Tuning a minibinder against a Nocardioides acetyltransferase

The target is an acetyltransferase (GNAT) family protein from Nocardioides: MPPPPDPAPDPAPVLRLVRVGYGHPDAVRLVEEVQQEYVLRYGSPDVTPLDPLMFEPPTGSFFVGYRDAPDGTADAVATGAWRRVDLPVLGVTRTAELKRMYVSPRAQRAGHARTMLAALEADAAAYGAEAMVLETGVRQPEAIALYRSVGYVAVPDFGHYAGDALSRCYGRLLDPALAAAAPEGSRTA

The starting design is a 63-residue minibinder: MSRESRRERAEEQRRAFDRFVEKYGAEIESMSREDLRRLLRVLSFLLPIEKSEGYRRIKKLLE

Predicted starting complex, target first:
Amino acid sequence: MPPPPDPAPDPAPVLRLVRVGYGHPDAVRLVEEVQQEYVLRYGSPDVTPLDPLMFEPPTGSFFVGYRDAPDGTADAVATGAWRRVDLPVLGVTRTAELKRMYVSPRAQRAGHARTMLAALEADAAAYGAEAMVLETGVRQPEAIALYRSVGYVAVPDFGHYAGDALSRCYGRLLDPALAAAAPEGSRTA
Amino acid sequence: MSRESRRERAEEQRRAFDRFVEKYGAEIESMSREDLRRLLRVLSFLLPIEKSEGYRRIKKLLE
């Protein structure tokens, strides 16, 4: 069998981010993928959130990430969301919590999680958040590595998650200048 | 947690779902039957919606 041809340089996959309501069909499909992954990995679905409107401007956002094909079709491959929680952290009080980070297995290893995270940070900053916080399980080493690589640091356990030995909390101060990089439609003006 | 407190939380969650359905009513009414069934399936794992007005409204679209 002949060796594969040398690859031509491909443009990096571009993730197009769209703010949607939590019930958008593409968002719901991706949430269902996450539930199926939880069942396979842990034997039960992931339960939460309690309010499907918690990811709505100005106190939150929910995004779907698309990969567009040359033929005009779009593949929804990623989600991410934030909500205001305003827990004191890192010397500030206007804080947002990162939620619903997911990249489909078919689109992983293309930088999409980092792209989504940066957009969520910019969007939250555009709505006045001074820090982003998150909670994740100790069994999520790729997620933890991502957060540390972009400057997240360990913070004290907070709120209703405190005391769980399998849970870790991380936070990052958000530069106000990030607001200028927010996805289209993020600013209220 | 008492039975009364669990009932109160479930009612809050149903009201939240009803607000969601009201806000996105036009989008929901334009969804395909497959997407509506998926919406109900996914949100039923997250919220106790089966007795809500919003759930009844969506079920009616599937009739």

All structures and binding effects described here are computed predictions, not measurements.

The first variant, with p.Tyr24His and p.Asp35Leu, is predicted to engage the target far less strongly than the starting design. Binder Tyr24, in helix 1, lies against target Gly21, Leu53 and Glu56 and hydrogen-bonds to Glu56, while binder Asp35, in helix 2, touches target Pro25. The variant has no reliable modelled pose. Histidine may be too short to replace the tyrosine, but either mutation could be responsible.

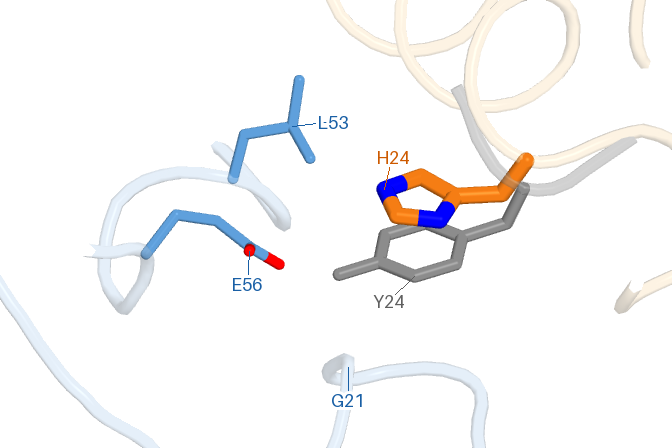
Binder p.Tyr24His is overlaid on the earlier pose, with the old side chain gray, the new one orange, and target Gly21, Leu53 and Glu56 blue. Dashes in these pictures mark polar contacts in a single prediction; the description keeps to bonds found in a majority of the models.

For p.Arg19Phe, the predicted change in binding is a large decrease. Binder Arg19, in helix 1, forms a salt bridge with target Asp51, which phenylalanine cannot do. That loss is a plausible cause, although the variant cannot be placed with confidence. The starting design stays.

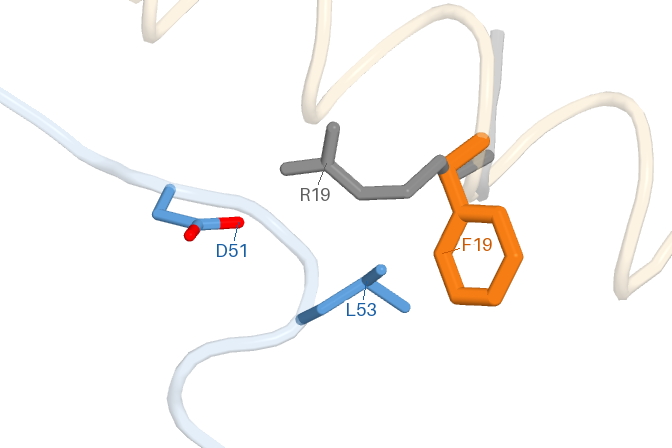
Binder p.Arg19Phe is shown beside target Asp51 and Leu53.

After p.Leu43Phe, the predicted affinity for the target is higher. Binder Leu43, in helix 2, rests against target Tyr22. Phenylalanine keeps that contact and also reaches target Pro52, while binder Leu46 gains contact with target Gln35. Aromatic rings pair well with tyrosine and proline, so the larger side chain probably fills this space better. The mutation is carried forward.

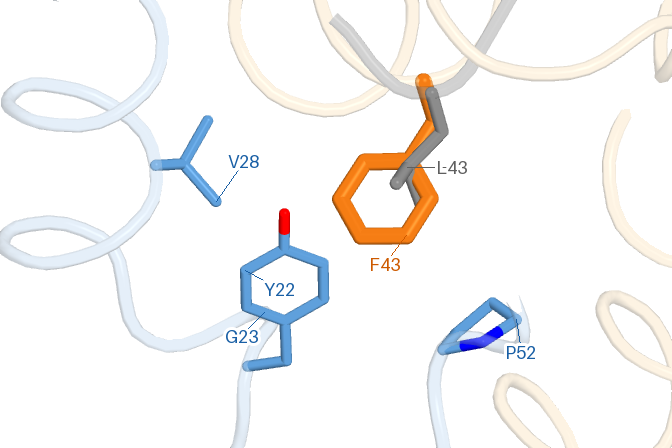
Binder p.Leu43Phe is shown among target Tyr22, Gly23, Val28 and Pro52.

Here p.Phe17Leu is examined. Predicted binding is greatly diminished by it. Binder Phe17, in helix 1, only grazes target Pro52, yet the leucine variant has no dependable pose. The contacts do not explain this; perhaps the ring supports the binder's own fold.

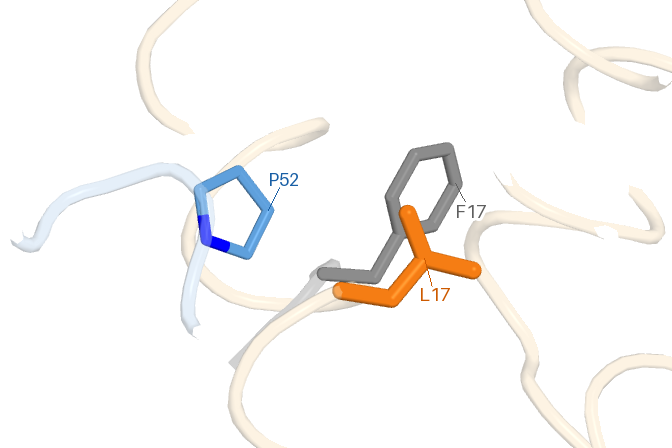
Binder p.Phe17Leu appears near target Pro52.

Carrying p.Leu47Ile, the binder is expected to bind the target less readily. Both side chains at this binder loop position touch target Leu50 and Pro52, so the contacts leave the decline unexplained. Isoleucine branches closer to the backbone, which may suit the loop less well.

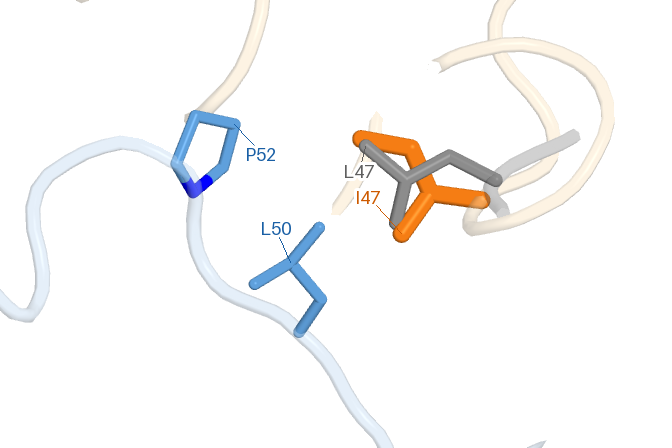
Binder p.Leu47Ile appears with target Leu50 and Pro52.

With the best design so far as the baseline, p.Arg38Asn with p.Leu39His sharply lowers predicted affinity. In helix 2, binder Arg38 lies along target Val28 and Arg29 and forms a salt bridge with Glu32, whereas the short, neutral asparagine only brushes Val28. Binder His39 keeps the leucine's contact with target Gly23 and adds a hydrogen bond to its backbone, and the pose shifts. The new bond apparently cannot offset what the pair costs.

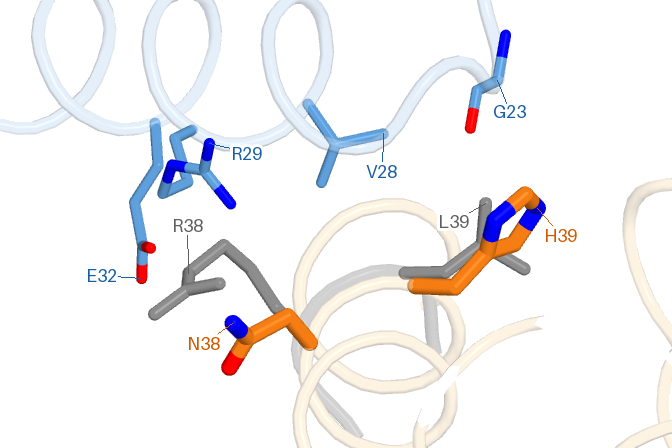
Binder p.Leu39His and p.Arg38Asn are shown with target Gly23, Val28, Arg29 and Glu32.

The variant with p.Ala16Asn and p.Phe20Asp is modelled to engage the target far less strongly than the best design so far. In helix 1, binder Ala16 hardly meets target Asp51 and Pro52, but binder Phe20 sits against target Gly23, Pro52 and Leu53. No trustworthy pose emerges. Replacing a ring with a charge on this largely nonpolar patch is the likelier cause, though it is not tested alone.

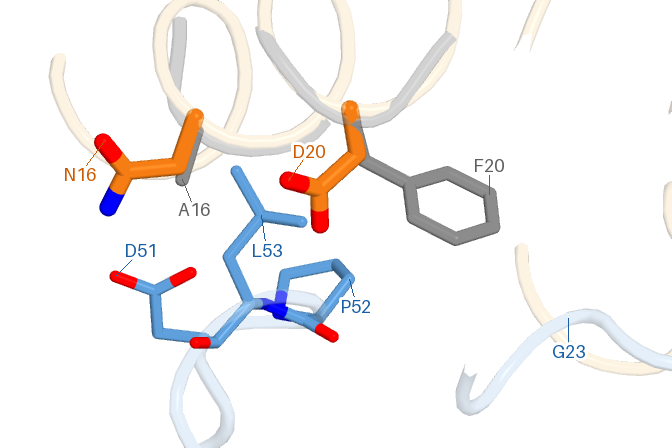
Binder p.Phe20Asp and p.Ala16Asn are overlaid on the earlier pose beside target Gly23, Asp51, Pro52 and Leu53.

For p.Arg9Met with p.Phe43Val, the computed change in binding is a large decrease. Binder Arg9, in helix 1, has no lasting target contact, while binder Phe43 spans target Tyr22 and Pro52. The variant's placement is uncertain. Valine is probably too small to cover the same ground, although an indirect effect of Met9 remains possible.

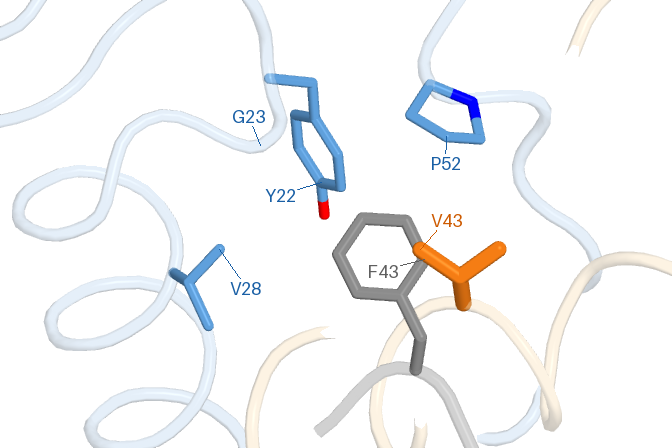
Binder p.Phe43Val is shown among target Tyr22, Gly23, Val28 and Pro52.

After p.Arg38Tyr and p.Leu46Tyr, the predicted affinity is much lower. The first mutation removes the charge that pairs with target Glu32. The second, also in helix 2, puts a bulky ring where leucine meets target Gln35 and Leu50. With no reliable pose and both changes made together, their effects cannot be separated.

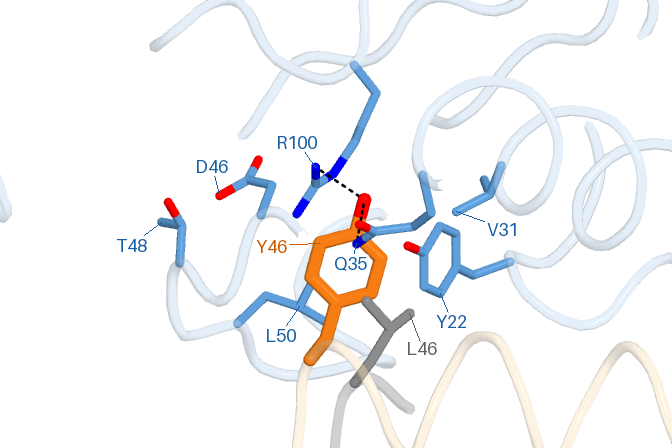
Binder p.Leu46Tyr appears with target residues including Gln35, Asp46, Thr48, Leu50 and Arg100.

Here p.Arg38Leu is examined alone. Modelled binding is greatly diminished by it, and no convincing pose is found. Leucine offers nonpolar surface for target Val28 but cannot form a salt bridge with target Glu32. This suggests that the arginine's charge and reach matter beyond simple packing.

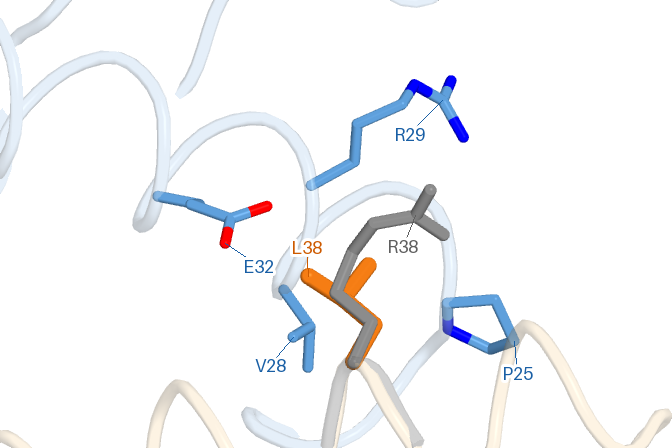
Binder p.Arg38Leu is overlaid on the earlier pose near target Pro25, Val28, Arg29 and Glu32.

Carrying p.Ala16Asp and p.Phe45Ile, the binder is predicted to bind the target more readily. Binder Asp16 makes fuller contact with target Asp51 than alanine does, although this brings like charges together. In helix 2, binder Ile45 keeps the phenylalanine's contact with target Pro45 but loses that with Gln35. These contacts do not readily explain the gain, and neither mutation can take the credit alone. Both are carried forward alongside Phe43.

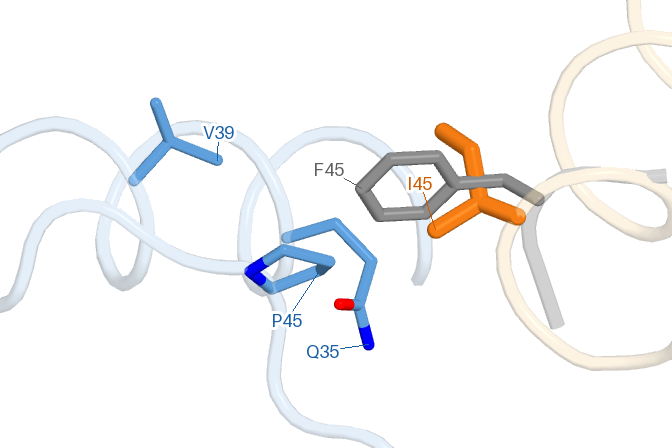
Binder p.Phe45Ile is shown with target Gln35, Val39 and Pro45.

With this updated design as the baseline, p.Phe43Ile with p.Leu46Tyr lowers predicted affinity. Binder Ile43 still touches target Tyr22 but no longer reaches Pro52. Where binder Leu46 simply rests on target Gln35 and Leu50, tyrosine hydrogen-bonds to Gln35 and Arg100 and lies against Val47, Leu50 and Arg100. Added contacts thus need not mean improvement, and losing the ring at binder position 43 may outweigh them.

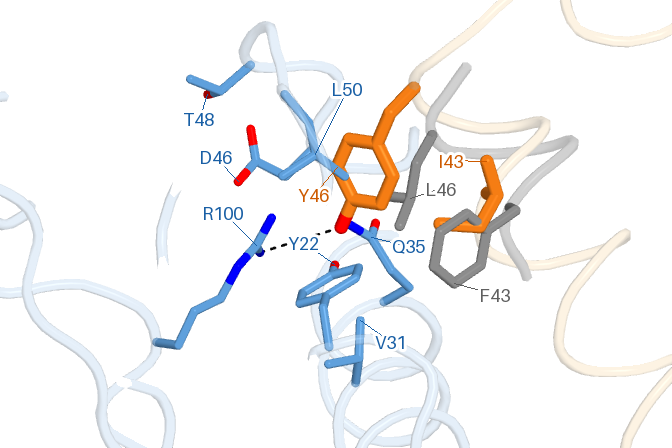
Binder p.Leu46Tyr and p.Phe43Ile appear with target residues including Tyr22, Gln35, Leu50 and Arg100.

The variant with p.Met31Tyr and p.Leu46Asn is predicted to engage the target more strongly than the best design so far. In the loop between the binder's helices, Tyr31 keeps the methionine's contact with target Pro25 and adds a hydrogen bond to the backbone of Gly23. Binder Asn46 gives up target Gln35, stays against Leu50, and hydrogen-bonds to the backbone of Asp46 and Thr48. Binder Ile45 also gains contact with target Val47. Loops often leave backbone groups available to polar side chains, which may explain the gain, though each mutation's share is unknown. Both are carried forward.

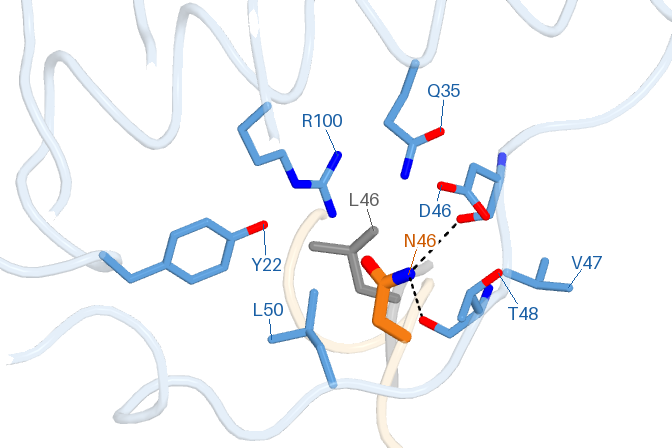
Binder p.Leu46Asn is shown with target residues including Gln35, Asp46, Val47, Thr48 and Leu50.

For p.Arg38Leu with p.Asn46Gly, the predicted change in binding is a decrease. Binder Leu38 still meets target Val28 and Arg29 but loses Glu32. Binder Gly46, lacking a side chain, loses the hydrogen bonds to the target backbone and only skims Val47. Binder Ile45 also parts from target Val47, and binder Leu47 from target Pro52. A new salt bridge between binder Asp35 and target Arg29 seems insufficient to compensate.

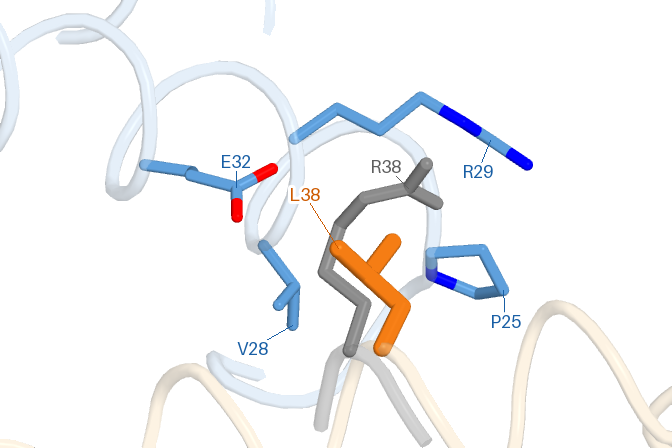
Binder p.Arg38Leu appears beside target Pro25, Val28, Arg29 and Glu32.

After p.Arg38Phe, the computed affinity is much lower. The ring touches target Arg29 and Glu32, but the arginine's salt bridge to Glu32 and its contact with Val28 are gone. Binder Asp35 again pairs with target Arg29 without rescuing the variant. Every replacement tried at binder position 38 is uncharged and belongs to a poorer variant, which points to the value of the positive charge.

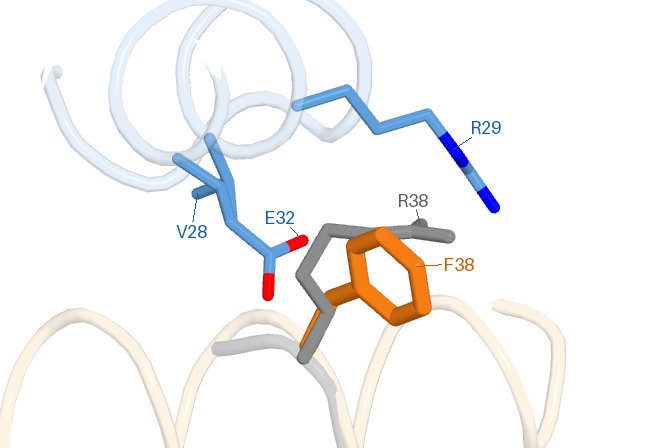
Binder p.Arg38Phe is shown beside target Val28, Arg29 and Glu32.

The best design overall carries p.Ala16Asp, p.Met31Tyr, p.Leu43Phe, p.Phe45Ile and p.Leu46Asn. It is predicted to bind far better than the starting design, with a confidently modelled interface.

Its sequence is: MSRESRRERAEEQRRDFDRFVEKYGAEIESYSREDLRRLLRVFSINLPIEKSEGYRRIKKLLE

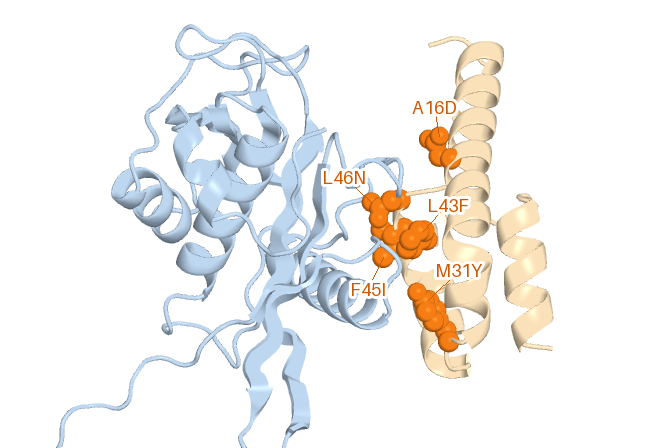
The whole final complex is shown with the target pale blue, the binder pale orange, and side chains that differ from the start as orange spheres.

Against this target, the predictions favor aromatic side chains over the loops around target Tyr22 and Pro52. Binder Phe43 has direct support from a single mutation, and variants with smaller branched residues there fare worse. Binder Phe20 and Tyr24 cover the adjoining surface, including target Leu53, though they are only replaced alongside other changes. Binder Phe17 and Leu47 are also worth keeping, since even conservative swaps lower predicted binding.

The predictions also favor positive charges facing target Glu32 and Glu56. Binder Arg38 is the clearest case, combining a salt bridge to Glu32 with packing along the target helix. Binder Arg41 pairs with the same glutamate, Lys23 pairs with target Glu56, and Val42 adds nonpolar contact with the helix, but these positions are untested. Binder Arg19 appears important at the start, although its salt bridge is absent from the final model.

Near target loop backbone, the favored design offers hydrogen-bonding side chains, binder Tyr31 and Asn46, which are supported only as a pair. Binder Asp16 and Ile45 likewise come as a pair, and give no general reason to bring like charges together. The predictions argue against neutral residues at binder position 38, against shrinking the rings at positions 17 and 43, and, more tentatively, against a charge at position 20 or tyrosine or glycine at position 46.